The nanobody covers a mostly helical surface of a Sel1 repeat protein from Snodgrassella, where hydrophobic side chains lie among acidic and polar ones.

Target sequence: MSNEKMDTKKSDKFLSTLEAAQKGDADAQFNLGVMYENGEETEQNYAEAYKYYRLAAEQGNIGAQVNLGLFYSEGYEVEQNYEKAAEYYAAAAAQGDAIAQYNLGLLYENGDGVE

Starting nanobody: DVQLVESGGGLVQPGGSLRLSCAYSGSLFIIYGIDWYRQAPGKERELVAGIAIFRKRSADSTNYADSVKGRFTISRDSAKNTVYLQMNSLKPEDTAVYYCNAGAYGASGYEEYWGQGTQVTVSS

This is the structural model for those sequences.
């Protein structure tokens, strides 16, 4: 009777996070992005991770901003774009994030996407 | 939460070697970096070595305390979610409890997590 192959439903943790994220909770949007990126509580899906990180980053979530900087600097699910990477790192750095400051500095040192 | 488990400590003679391991696991985190700290009896906890883990194609960034440069090497195996501290040419002053520390992004931002520690004793 229990049939895990037929019932690949998402966990209660995933579903409650999804509901909160769809209602605009930035922390839930970040958590959902992590779930999709890691394949945690759901199947791994980098495209969905990117979408939810964008929503969280638009609301100032620092982790999402740093992760989007990495997506654009490395070309994960988006065409590599050092200018977009620098924009996301700069947003996180403006909030005092040292990791973003370091990565932005690397872009400056290499002349990638900044002037 | 992130969980860290150190291993590889023990008793060793001066001039010997040990390799410490820090296995990390947990839910809803993106690891930025792992550091090794140590604390000798009656002293403050001090940084020994660190490795910044960017998901880049190029190399991770490492740093070392002056007292261990040239003797200790930090490295990682991303497939095993493990960071290593190779300790060569050990001295009595390296005797301490060694802790690993993870810096990670969760929903609340950047947080640090600590392991339980592993004892390293360099007996003269």
């Amino acid at each position: 009777m229990s049939n895990e192959k037929m019932d690949t439903k998402k966990s209660d943790k995933f579903l409650s996070t999804l509901e909160a994220a769809q209602k605009g909770d930035a922390d839930a949007q970040f958590n959902l992005g992590v779930m999709y990126e890691n394949g945690e509580e759901t199947e791994q899906n980098y495209a969905e991770a990117y979408k939810y990180y964008r929503l969280a980053a638009e609301q100032g979530n620092i982790g999402a901003q740093v992760n989007l900087g990495l997506f654009y600097s490395e070309g994960y699910e988006v065409e590599q774009n050092y200018e977009k990477a620098a924009e996301y790192y700069a947003a996180a750095a403006a909030q005092g994030d040292a990791i973003a400051q370091y990565n932005l500095g690397l872009l400056y040192e290499n002349g990638d996407g900044v002037e | 939460d992130v969980q860290l488990v150190e291993s590889g400590g023990g008793l060793v003679q001066p001039g010997g070697s040990l390799r410490l391991s820090c296995a990390y696991s947990g839910s809803l985190f993106i690891i930025y970096g792992i550091d090794w700290y140590r604390q000798a009896p009656g002293k403050e906890r001090e940084l020994v070595a660190g490795i910044a883990i960017f998901r880049k194609r190029s190399a991770d960034s490492t740093n070392y305390a002056d007292s261990v440069k040239g003797r200790f090497t930090i490295s990682r195996d991303s497939a095993k979610n493990t960071v290593y501290l190779q300790m060569n040419s050990l001295k009595p002053e390296d005797t301490a409890v060694y802790y690993c520390n993870a810096g990670a992004y969760g929903a609340s931002g950047y947080e640090e997590y600590w392991g339980q520690g592993t004892q390293v004793t360099v007996s003269s």

Residues are numbered sequentially along each chain, not by an antibody scheme. All structures and effects on binding are predictions, not measurements, and may be mistaken. The starting design serves as the current lead until another improves on it.

The first design combines S27P and I30M in CDR1 and is expected to be a much weaker binder than the start. It yields no reliable pose. Proline cannot make the hydrogen bonds from binder Ser27 to target Lys13 and Glu40, and methionine may fit target Val34 less well than isoleucine, but either replacement could be responsible.

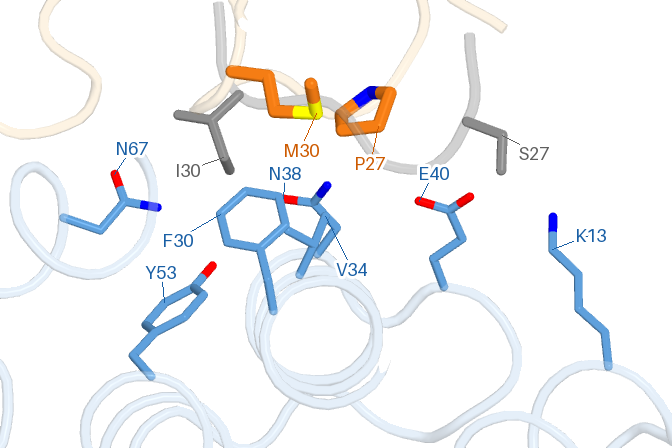
S27P and I30M laid onto the starting pose near target Lys13, Val34 and Glu40, with old side chains gray, new ones orange and target residues blue. Here and below, any dashes link polar atoms that lie close in one sampled model; the discussion ignores those that don't recur across predictions.

With Y32M in CDR1 and S108T in CDR3, the nanobody is expected to be a stronger binder. Binder Tyr32 rested against target Ile99, whereas the flexible methionine brushes Val66, Leu70 and Ile99, a hydrophobic patch that plausibly suits it. Binder Thr108 grazes target Asp27, and binder Phe54 now meets target Leu70. Neither replacement is tested alone, and both carry forward in the current lead.

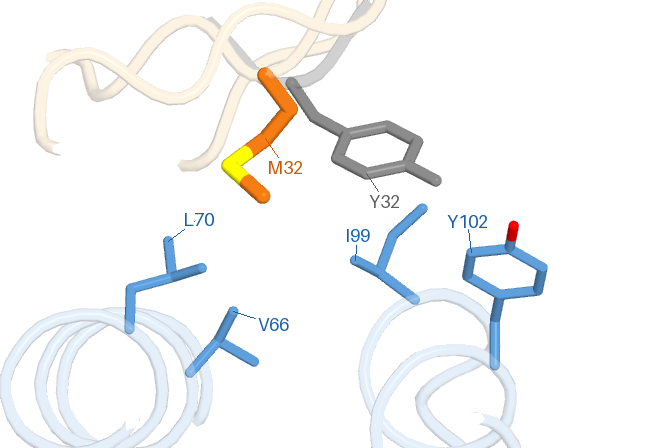
Y32M beside target Val66, Leu70 and Ile99.

Pairing L28A with I30T in CDR1 is expected to give a weaker binder. Binder Ala28 keeps the leucine's contacts with target Asn31 and Glu40 but no longer reaches Lys13 or Met35. Binder Thr30 trades target Val34 for a hydrogen bond to Asn67, which apparently does not make up for the lost nonpolar contact.

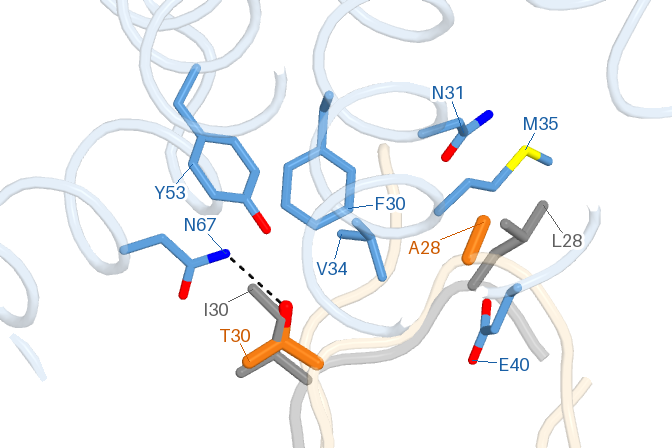
L28A and I30T near target Val34, Met35 and Asn67.

A design carrying Y105L and A107I in CDR3 is expected to be a far weaker binder, and its placement on the target is uncertain. In the current lead, binder Tyr105 lies against target Gly63, Val66 and Ile99 and hydrogen-bonds to Asp97, a bond leucine cannot make. Isoleucine may also be too bulky where binder Ala107 meets target Asp27.

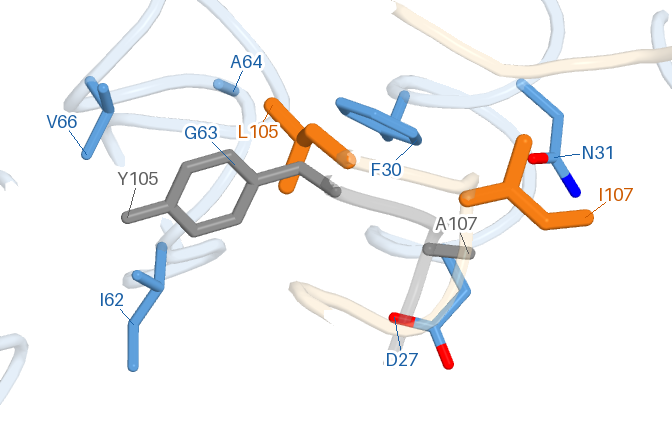
Y105L and A107I laid onto the earlier pose near target Asp27, Gly63 and Val66.

The single CDR2 replacement F54K is expected to make a stronger binder. The phenylalanine leaned on target Leu70, while the lysine forms a salt bridge with Glu74, suggesting that positive charge suits this acidic edge. Binder Arg55 also gains a hydrogen bond to target Asn67, and binder Ile30 a contact with Glu37. This design becomes the current lead.

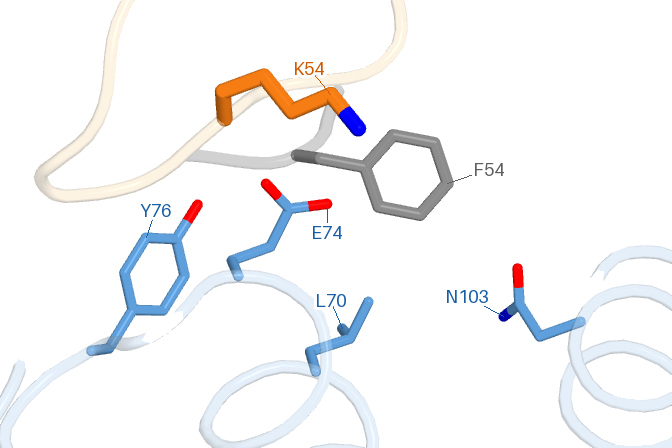
F54K beside target Leu70 and Glu74.

L28A together with R57M in CDR2 is expected to yield a weaker binder. Position 57 makes no lasting contact with either side chain, while binder Ala28 again falls short of target Lys13 and Met35. The salt bridge from binder Lys54 also disappears. Shortening the leucine is the likelier cause, although R57M removes a positive charge near an acidic surface.

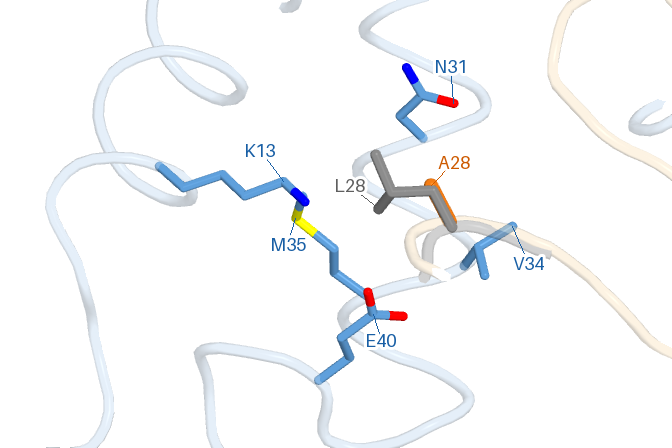
L28A near target Lys13, Asn31 and Met35.

The L28P design is expected to be a weaker binder than the current lead. Proline touches target Asn31, Val34 and Met35, but this position loses Lys13 and its backbone hydrogen bond to Glu40, consistent with proline's lack of an amide hydrogen. The salt bridge from binder Lys54 is lost too. Both the reach and the backbone of leucine seem useful here.

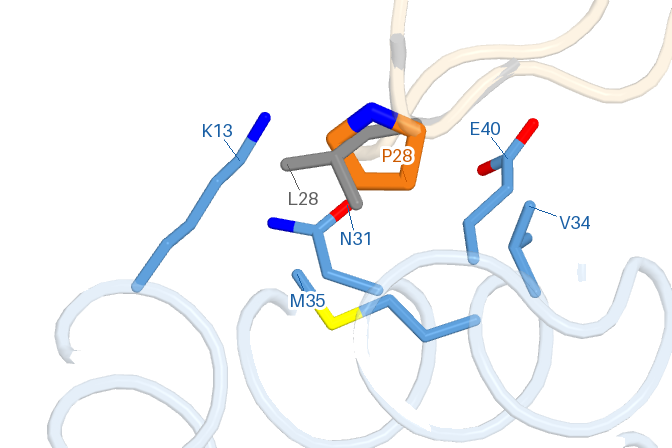
L28P near target Asn31, Val34, Met35 and Glu40.

G106P in CDR3 is expected to produce a weaker binder. Glycine and proline both only skim target Phe30, and binder Ala107 even gains contact with that ring, so the contacts do not explain the decline. Proline may constrain this part of the loop unfavorably.

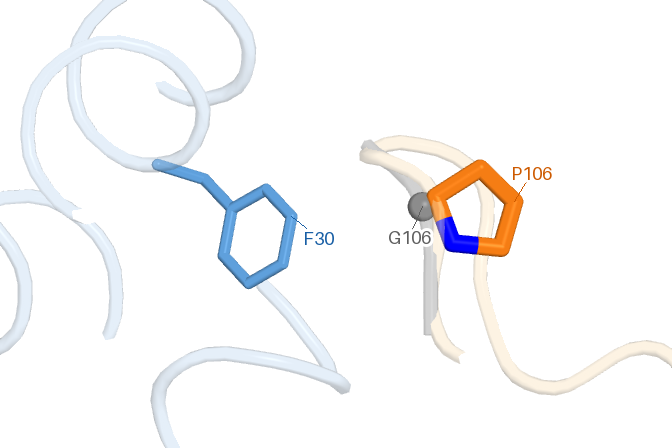
G106P beside target Phe30.

When G106R and Y110P enter CDR3 together, the design is expected to be a stronger binder. Neither new residue makes much contact: binder Arg106 grazes target Phe30, and Pro110 gives up the tyrosine's contact with target Ile99 for a light touch on Asp97. CDR1 meanwhile loses hydrogen bonds to target Asn38 and Glu40, and binder Ile30 leaves Glu37 and gains Phe30, Tyr53 and Asn67. The benefit may therefore be indirect, through better seating of the isoleucine. Both replacements join the current lead.

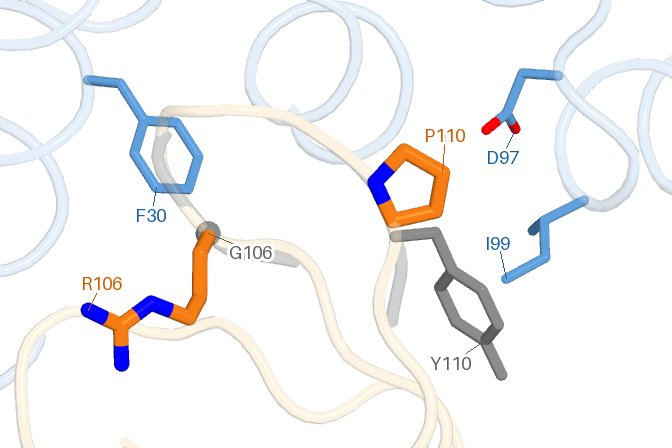
G106R and Y110P near target Phe30, Asp97 and Ile99.

The design with A107K is expected to be a much weaker binder. No dependable pose emerges. Binder Ala107 sits against target Asp27 and Phe30, with its backbone hydrogen-bonded to Asn61. Lysine could in principle pair with the aspartate, but the site probably has too little room for it.

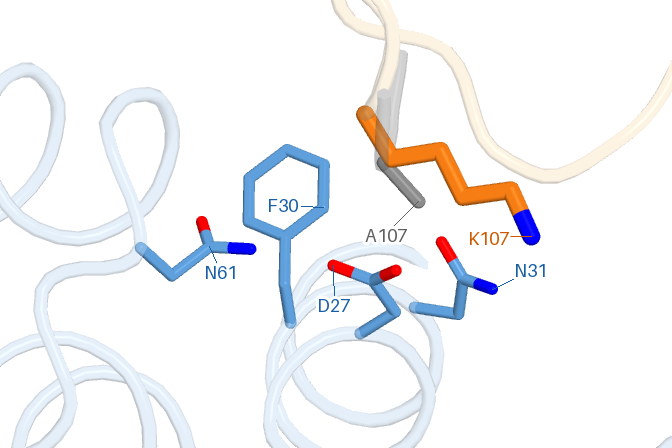
A107K near target Asp27, Phe30 and Asn61.

Reverting two positions with K54F and R106G is expected to leave a far weaker binder. Binder Lys54, which in the current lead rests on target Glu74 without a salt bridge, gives way to a phenylalanine against Leu70, Ile99 and Asn103. Binder Arg55 loses its bonds to target Glu37 and Asn67, which binder Lys56 takes over, and binder Met32 leaves Leu70. Position 106 still only grazes target Phe30. The rearrangement of CDR2 may be the cost, but the two replacements cannot be separated.

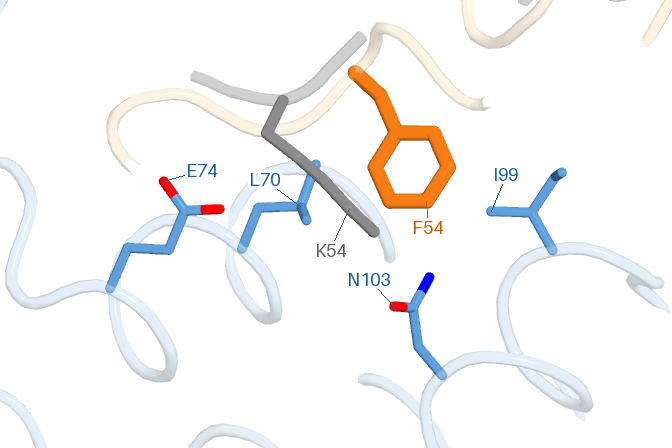
K54F near target Leu70, Glu74, Ile99 and Asn103.

F29I in CDR1, combined with P110L, is expected to give a much weaker binder. Binder Phe29 only brushed target Val34 and Asn38; the isoleucine's backbone now hydrogen-bonds to Asn38, and binder Leu110 reaches target Ile99. However, binder Arg55 loses its packing against target Leu70 and Glu74, and binder Ala59 leaves Glu74. Local gains seem to come at the expense of CDR2.

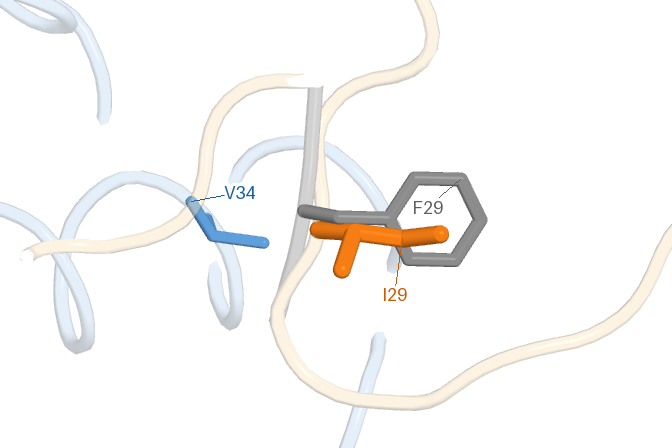
F29I beside target Val34.

With I30R and Y105H, the design is expected to be a far weaker binder, and it has no trustworthy pose. Arginine puts a charge where binder Ile30 nestles among target Phe30, Val34, Tyr53 and Asn67. Histidine is shorter and more polar than binder Tyr105 and may be unable to cover target Val66 and Ile99 while reaching Asp97. Either could be disruptive.

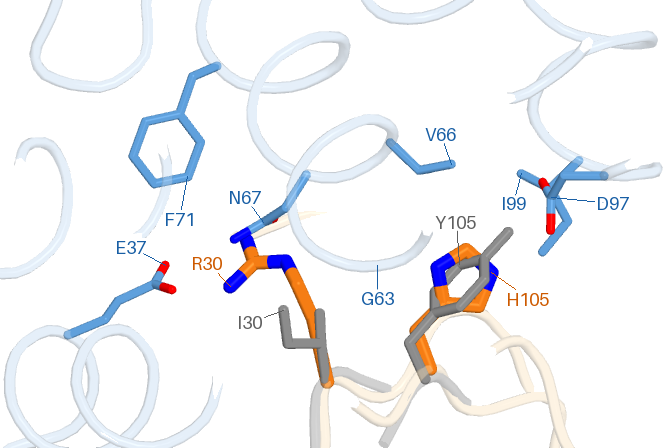
I30R and Y105H laid onto the earlier pose near target Glu37, Val66, Asn67, Asp97 and Ile99.

P110A alone is expected to make a weaker binder. Alanine touches target Asp97 as lightly as proline does, so the contacts offer no explanation. Proline may help by holding CDR3 in a suitable shape.

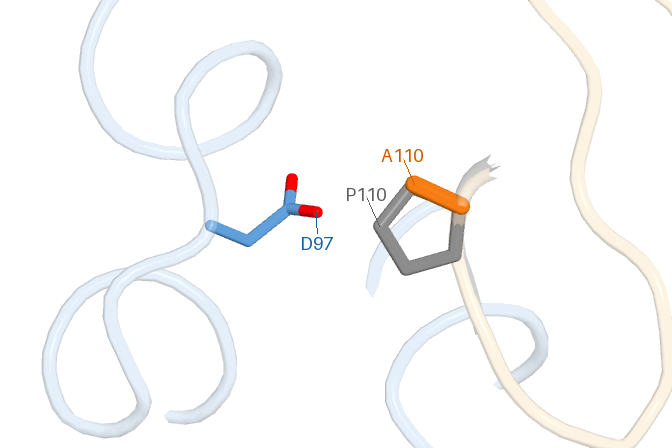
P110A beside target Asp97.

The Y105S design is expected to be a much weaker binder. It cannot be placed with confidence. Serine retains a hydroxyl but lacks the ring that lies across target Ile62, Gly63, Val66 and Ile99 and carries that hydroxyl to Asp97. This single replacement points to binder Tyr105 as an anchor.

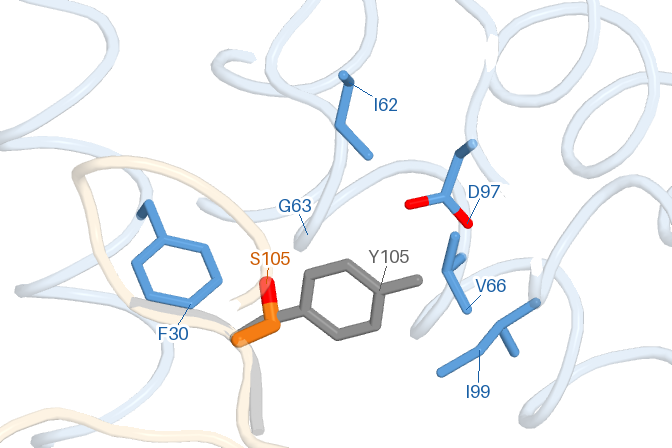
Y105S laid onto the earlier pose near target Ile62, Gly63, Val66, Asp97 and Ile99.

Introducing G26Q and S27T into CDR1 is expected to result in a weaker binder. Binder Gln26 adds faint contacts with target Asn38 and Glu40, while Thr27 keeps the serine's light touch on Glu40 but loses Lys13. These small shifts explain little, though losing glycine's flexibility may matter.

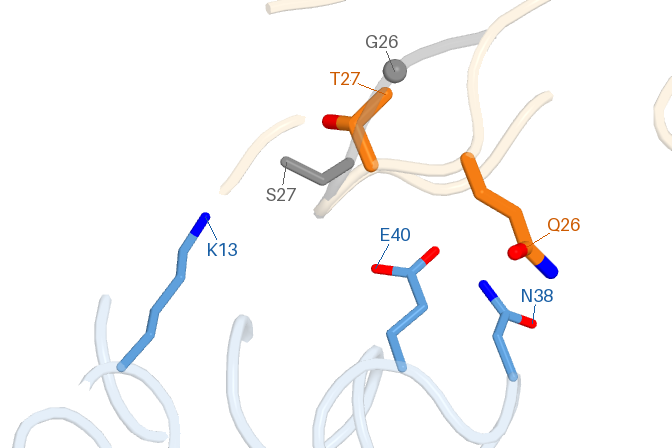
G26Q and S27T near target Lys13, Asn38 and Glu40.

R55S in CDR2, paired with Y105L, is expected to give a far weaker binder. The pose is again unresolved. Serine can reproduce neither the salt bridge from binder Arg55 to target Glu37 nor its long reach across Leu70, Phe71, Glu74 and Tyr76. Leucine also removes the tyrosine's ring and hydroxyl, so the arginine's own contribution remains unknown.

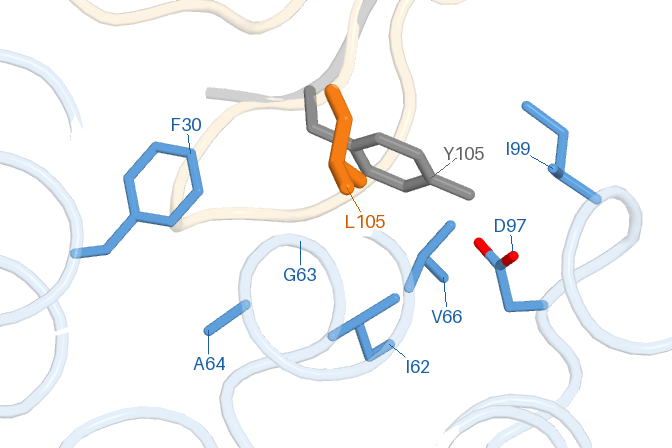
Y105L laid onto the earlier pose near target Val66, Asp97 and Ile99.

The best design overall carries Y32M, F54K, G106R, S108T and Y110P. It is expected to be a much stronger binder than the start, and its interface is modelled with confidence.

Final nanobody: DVQLVESGGGLVQPGGSLRLSCAYSGSLFIIMGIDWYRQAPGKERELVAGIAIKRKRSADSTNYADSVKGRFTISRDSAKNTVYLQMNSLKPEDTAVYYCNAGAYRATGPEEYWGQGTQVTVSS

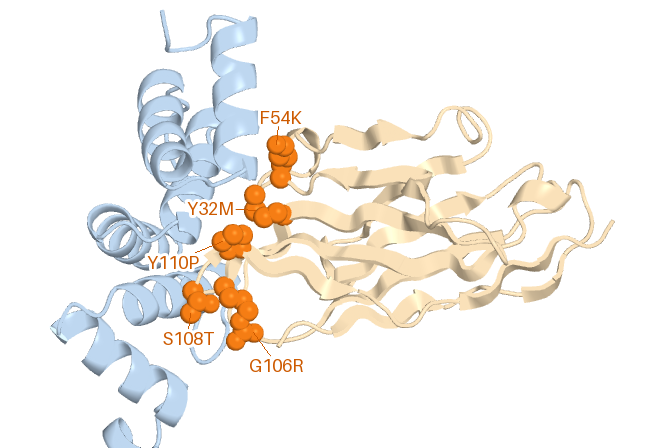
The final complex, with the target pale blue, the binder pale orange and side chains that differ from the start as orange spheres.

For this target, the predictions favor tyrosine at binder position 105, covering the patch around target Val66 and Ile99 and bonding to Asp97, with a small residue at 107 against target Asp27 and Phe30. In CDR1 they favor nonpolar side chains: Leu28 on target Asn31 and Met35, with its backbone bonded to Glu40; Ile30 among target Phe30, Val34 and Tyr53; and Met32 on target Leu70 and Ile99. In CDR2 they favor long basic residues, with Lys54 and Lys56 at target Glu74 and Arg55 bridging to Glu37. Proline at binder position 110 appears to help despite little contact. The evidence for positions 30, 32 and 55 comes from paired replacements and contacts, and that for 56 from contacts alone. The predictions argue against shrinking binder Tyr105 or Leu28, enlarging Ala107, putting polar residues at 30 or proline at 28 or 106, and gaining peripheral contacts at the cost of those that CDR2 makes.